The starting design is an antibody Fv, with heavy (HC) and light (LC) variable domains, set mainly against the loops of a Cupin type-2 domain-containing protein. All structures and binding effects described here come from computation rather than experiment.

Target sequence: MTEPKIFAHAGQGAWTLTPDGNRRRVLLSTDELMMVEFGFDKGGVGALHSHPHVQASYVAEGRFEVTIDGRTEIVETGGSFIVPSGLVHGVKALEAGRLVDSFTPHRADFLA

Starting design: VH: EVQLVQSGAEVKKPGESLKISCKGSGYTFTDNLIGWVRQMPGKGLEWMGIISPLLLKARYSPSFQGQVTISADKSITTAYLQWSSLKASDTAMYYCARDKMSWEMQAYDLWGQGTLVTVSS VL: DIVMTQTPLSSPVTLGQPASISCRSSQSLDLISDRIFLSWLQQRPGQPPRLLIYEASNRFSGVPDRFSGSGAGTDFTLKISRVEAEDVGVYYCMQELATPHTFGGGTKVEIK

Numbering is sequential along each chain; binder residues carry HC or LC, and unlabelled residues belong to the target. The heavy CDR2 loop rests on P52 and P105 and hydrogen-bonds to S85, while heavy CDR3 lies against S50 and H51. Light CDR1 gathers around L48, and light CDR3 hydrogen-bonds to D69. Each candidate is made from and compared with the reference, the best design so far.

## Candidate 1: HC W103N, LC I32Y

These mutations replace a tryptophan resting on P19 and D20 and an isoleucine against L48, G90 and V91. Predicted binding is essentially unchanged, and the reference stays. HC N103 makes no lasting contact, whereas LC Y32 spreads onto V45, T67 and K92 and hydrogen-bonds to the G90 and V91 backbone. LC S33 loses its bond to L48, so gains and losses may cancel.

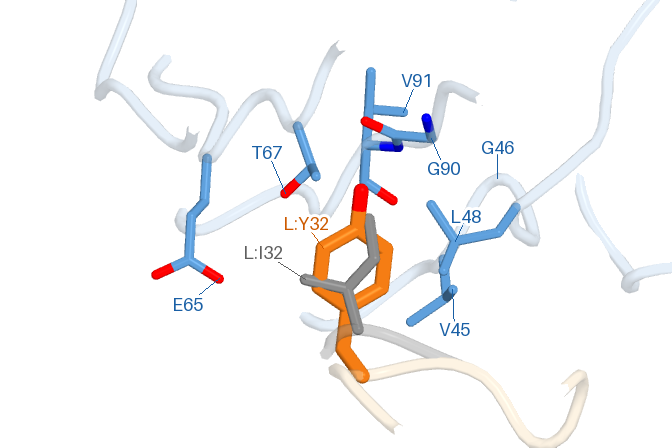
LC I32Y near V45, T67, G90 and V91, with the old side chain gray, the new one orange and target residues blue. In every panel, a dashed line is a polar contact in that particular model; the description keeps to bonds found in a majority of the models.

## Candidate 2: HC W103T, LC T99K

The same tryptophan becomes threonine, and lysine replaces LC T99, which hydrogen-bonds to D69 through both backbone and side chain. The pair is predicted to be severely damaging. HC T103 loses contact; LC K99 reaches G86 and L87 but keeps only the backbone bond to D69. Since candidate 1 tolerates losing the tryptophan, the lysine is the likelier cause.

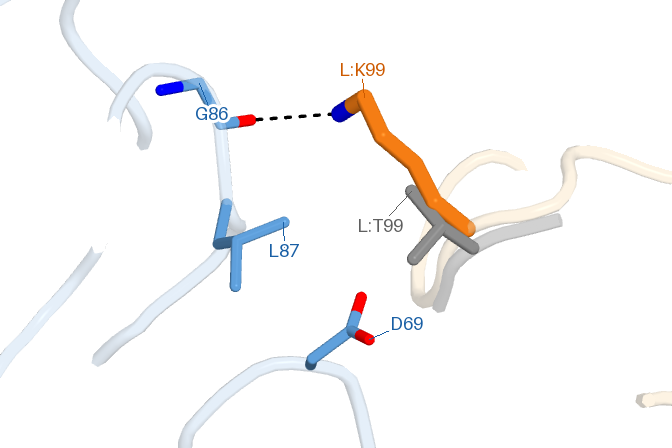
LC T99K with target D69, G86 and L87.

## Candidate 3: HC Q106M, LC R35Y

HC Q106 hydrogen-bonds to S50, and LC R35 to the L48 backbone. With methionine and tyrosine in their places, predicted binding is weaker. The methionine lies against H49, and the tyrosine finds no steady partner. Nonpolar contact apparently fails to repay the lost hydrogen bonds.

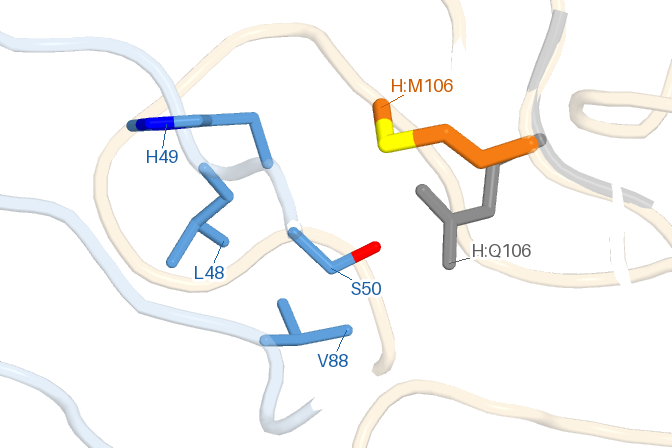
HC Q106M among target L48, H49, S50 and V88.

## Candidate 4: HC L54F, LC F37L

Here the leucine on P52 and P105 grows, while the phenylalanine covering L48, H49 and V88 shrinks. The exchange is predicted to be damaging. HC F54 touches only the same prolines, and LC L37 retains just V88, suggesting that leucine cannot span the patch the flat ring covers.

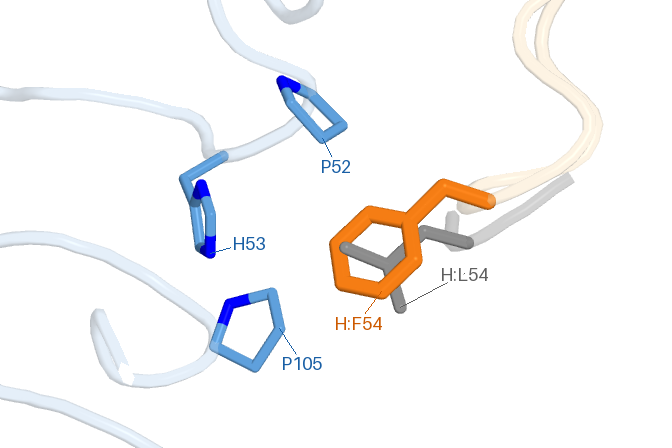
HC L54F beside target P52, H53 and P105.

## Candidate 5: LC R35G, LC L97F

Glycine replaces the arginine bonded to the L48 backbone, and phenylalanine replaces the leucine on G70. Predicted binding is much weaker. The complex cannot be modelled reliably, so contacts offer no explanation; a looser loop or crowding near G70 is only a possibility.

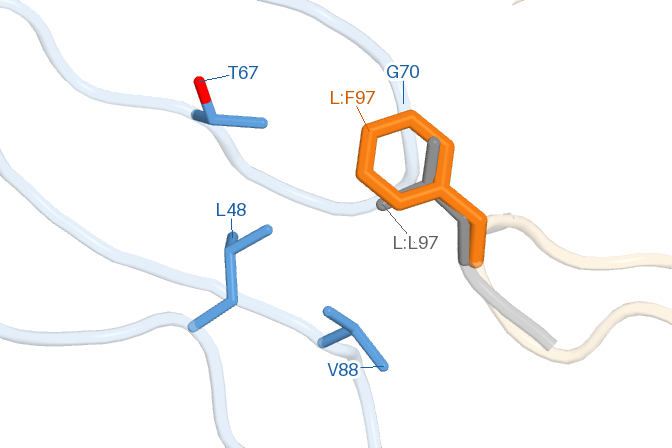
LC L97F with target L48, T67, G70 and V88.

## Candidate 6: HC L55G, LC L31R

Two leucines change, HC L55 on P105 and LC L31 on G70. The result is weaker predicted binding. The glycine leaves P105, the arginine hydrogen-bonds to T72, and LC S33 loses its bond to L48. The new polar contact probably gives back less than the leucines' packing provides.

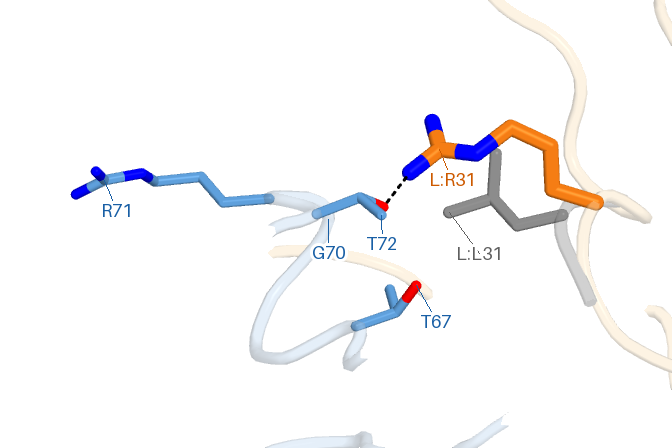
LC L31R near target T67, G70, R71 and T72.

## Candidate 7: LC L31I, LC R35T

Beta-branched residues replace the leucine on G70 and the arginine bonded to L48. Together they are predicted to be damaging. LC I31 only grazes T67, G70 and T72, and LC T35 hardly reaches A47 and L48. Threonine is probably too short to reproduce arginine's hydrogen bond.

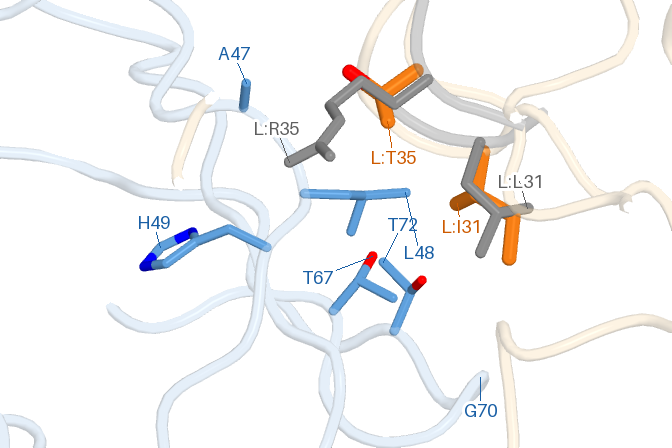
LC L31I and LC R35T with target A47, L48, T67, G70 and T72.

## Candidate 8: HC M101T, LC I32L

HC M101 lies on S50 and H51, and LC I32 on L48, G90 and V91. Their replacement is predicted to be tolerated, without displacing the reference. The threonine merely brushes S50, while the leucine keeps the isoleucine's partners and adds T67. Extra packing here and elsewhere may offset the missing methionine.

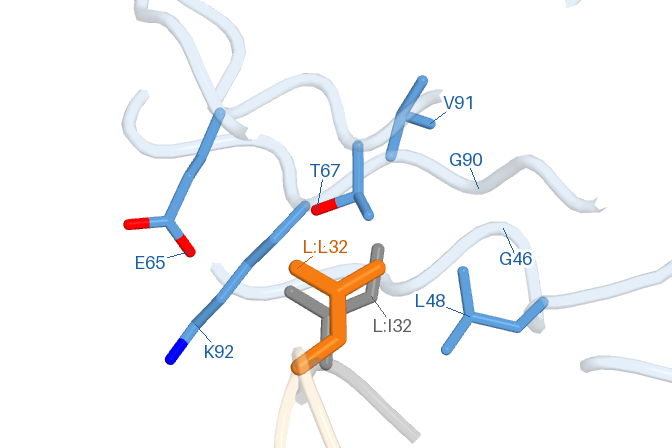
LC I32L among target L48, T67, G90 and V91.

## Candidate 9: HC L54R, LC I32T

Arginine replaces the leucine on P52 and P105, and threonine the isoleucine on L48, G90 and V91. Binding is predicted to be far weaker. No dependable arrangement emerges to explain this, although making two hydrophobic contacts polar at once plausibly raises the cost of shedding water.

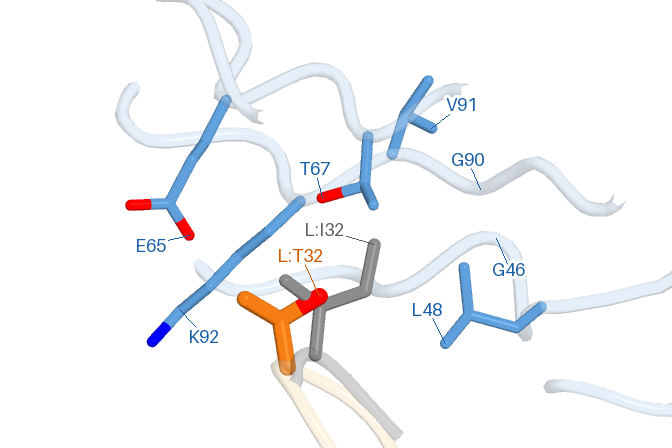
LC I32T with target L48, T67, G90 and V91.

## Candidate 10: HC L33Q, LC I32H

Glutamine replaces a leucine that skims P52 and G86, and histidine replaces the isoleucine on L48, G90 and V91. Predicted binding is stronger, and this becomes the reference. HC Q33 stays marginal, near S85 and G86, while LC H32 sits against T67 and V91 and hydrogen-bonds to T67. A ring that both packs and bonds may suit this partly polar strand surface, though neither mutation is tested alone.

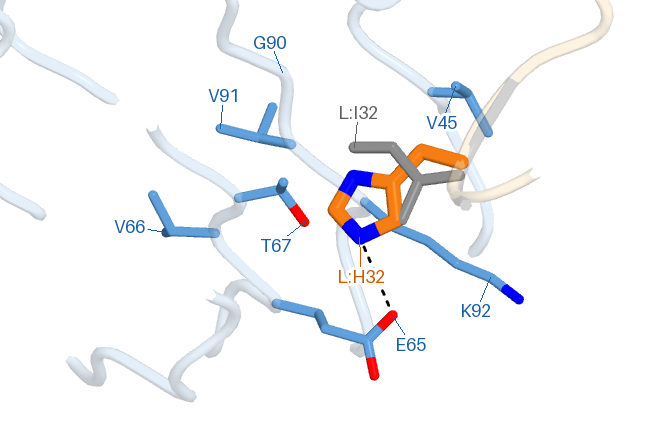
LC I32H beside target E65, T67, G90 and V91.

## Candidate 11: HC R59H, LC T99R

HC R59 bonds to the S85 backbone and leans on L87, while LC T99 holds D69. Mutating both is predicted to be damaging. HC H59 loses contact, and LC R99 takes over S85 and L87 but gives up the side-chain bond to D69. As with lysine, a positive charge seems a poor substitute for a well-placed hydroxyl, even beside an aspartate.

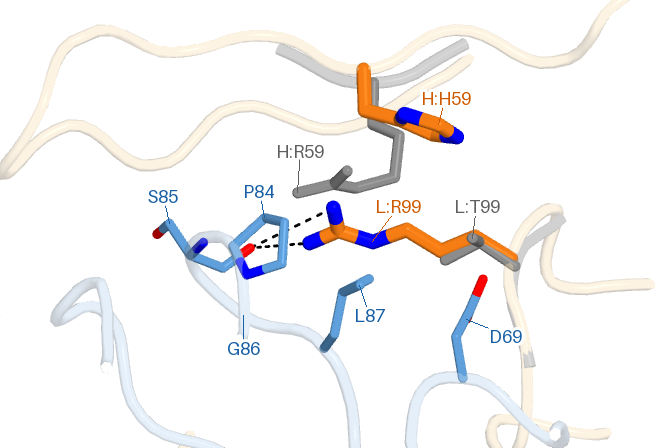
LC T99R and HC R59H with target D69, S85 and L87.

## Candidate 12: HC K57Y, LC L31P

Tyrosine replaces a lysine with no stable contact, and proline replaces a leucine that now touches T67. The pair is predicted to be advantageous and is carried forward. HC Y57 lies on P84 and S85, LC P31 meets L48, and new hydrogen bonds join HC Q33 to the G86 backbone and LC H32 to the E65 backbone. Aromatic packing against proline and a stiffer light CDR1 could both contribute.

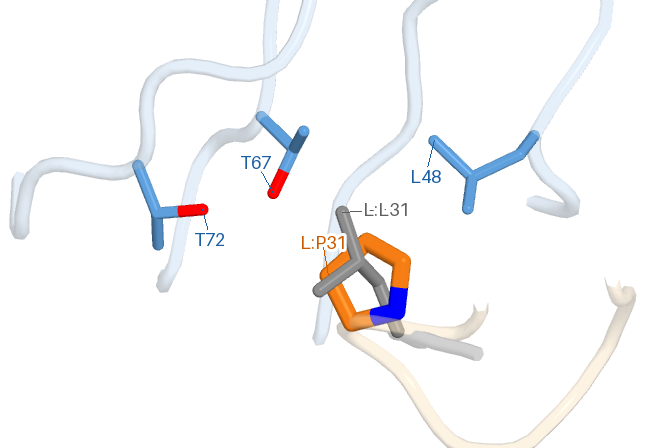
LC L31P near target L48, T67 and T72.

## Candidate 13: HC Q33Y, LC D34G

In the reference, HC Q33 bonds to the G86 backbone, and LC D34 touches V45 and bonds to the L48 backbone. Predicted binding becomes much weaker with these mutations. HC Y33 forms hydrogen bonds to S50 and H51, but LC G34 loses contact, and heavy CDR2 gives up contacts with P84, S85 and P105. The bulky ring may displace that loop, while glycine may loosen the hold around L48.

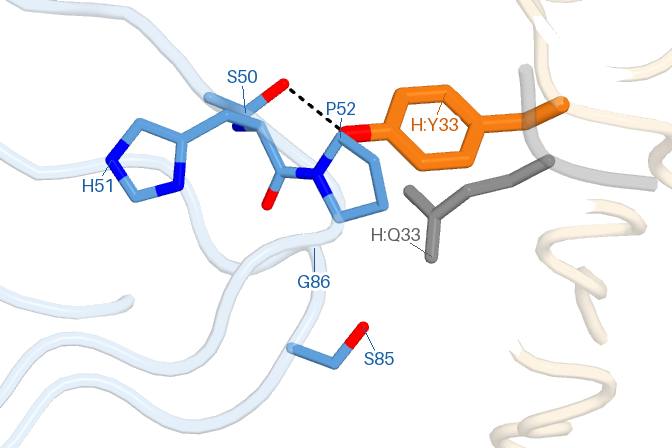
HC Q33Y among target S50, H51, S85 and G86.

## Candidate 14: HC L54I, LC P31R

The leucine on P52 and P105 becomes its isomer, and the proline on L48 becomes arginine. This combination is predicted to be highly damaging. Both positions keep their partners, and the arginine bonds to the G70 backbone, but LC Q27 loses its own bond there, HC L55 leaves P105 and HC Y57 leaves S85. The cost appears to lie in disturbed neighbours.

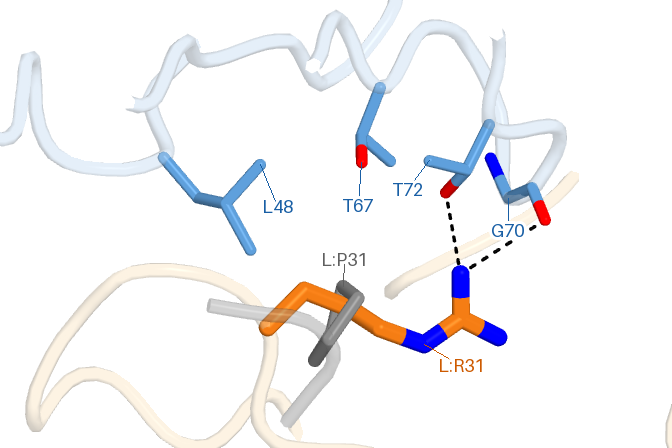
LC P31R with target L48, T67, G70 and T72.

## Candidate 15: HC S102F, LC E96S

Phenylalanine replaces a serine without a steady partner, and serine replaces a glutamate at the edge of V88. Predicted binding is stronger, and both mutations enter the reference. HC F102 settles against H51, P52 and H53, and its backbone hydrogen-bonds to that of S50; LC S96 remains peripheral. An aromatic side chain plausibly suits this ring-rich loop, although removing the glutamate's charge may also help.

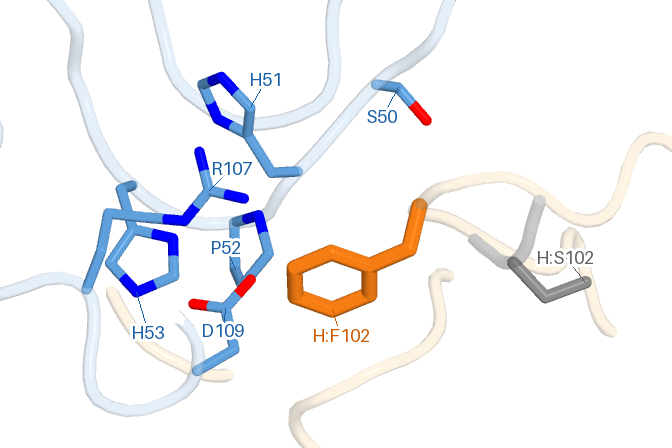
HC S102F beside target S50, H51, P52 and H53.

## Candidate 16: HC T30Y, HC W103L

HC T30 scarcely reaches P52, and HC W103 now rests on A47 and H49. Tyrosine and leucine leave predicted binding about the same, so the reference is kept. HC Y30 is equally marginal, and HC L103 touches P19 instead. The tryptophan again seems dispensable.

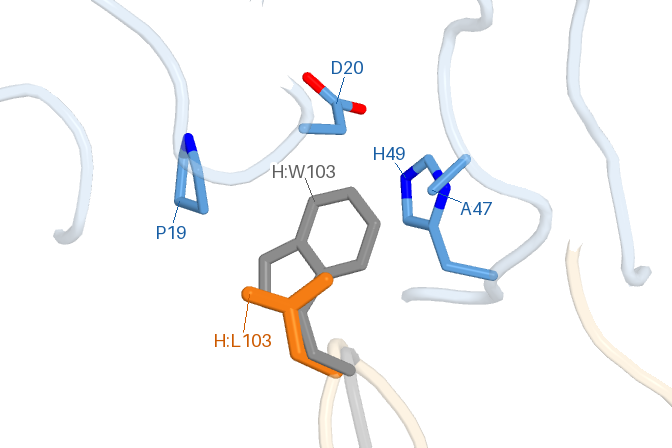
HC W103L near target P19, D20, A47 and H49.

## The resulting design

Candidate 15 is the best overall, with a confidently modelled interface and much stronger predicted binding than the start. It carries HC L33Q, HC K57Y, HC S102F, LC L31P, LC I32H and LC E96S.

Final design: VH: EVQLVQSGAEVKKPGESLKISCKGSGYTFTDNQIGWVRQMPGKGLEWMGIISPLLLYARYSPSFQGQVTISADKSITTAYLQWSSLKASDTAMYYCARDKMFWEMQAYDLWGQGTLVTVSS VL: DIVMTQTPLSSPVTLGQPASISCRSSQSLDPHSDRIFLSWLQQRPGQPPRLLIYEASNRFSGVPDRFSGSGAGTDFTLKISRVEAEDVGVYYCMQSLATPHTFGGGTKVEIK

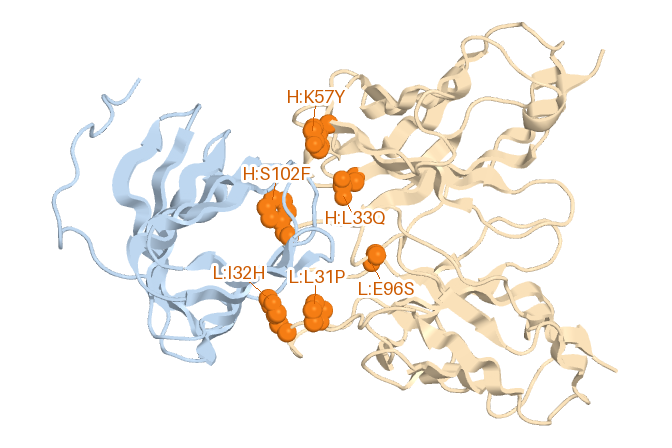
The final complex, with the target pale blue, the binder pale orange and side chains that differ from the start as orange spheres.

Because mutations come in pairs, preferences at single positions are inferences. On the heavy side, the predictions favor nonpolar packing against the target's prolines and histidines: aromatic rings at HC 102 for H51 to H53 and at HC 57 for P84, and leucines at HC 54 and HC 55 around P105. HC Q33, HC S52 and HC R59 supply hydrogen bonds to S85 and G86.

On the light side, they favor proline at LC 31, histidine at LC 32 beside T67 and V91, and phenylalanine at LC 37 over L48 and V88. LC D34 and LC R35 hold the L48 backbone, and the short hydroxyl side chain of LC T99 pairs with D69.

HC 103 appears permissive, and LC 32 also accommodates leucine or tyrosine. The predictions disfavor long basic side chains at LC 31 and LC 99, replacement of LC R35 or HC L54, and glycine in place of a contacting residue. A new hydrogen bond is no assurance of stronger predicted binding when established contacts are lost alongside it.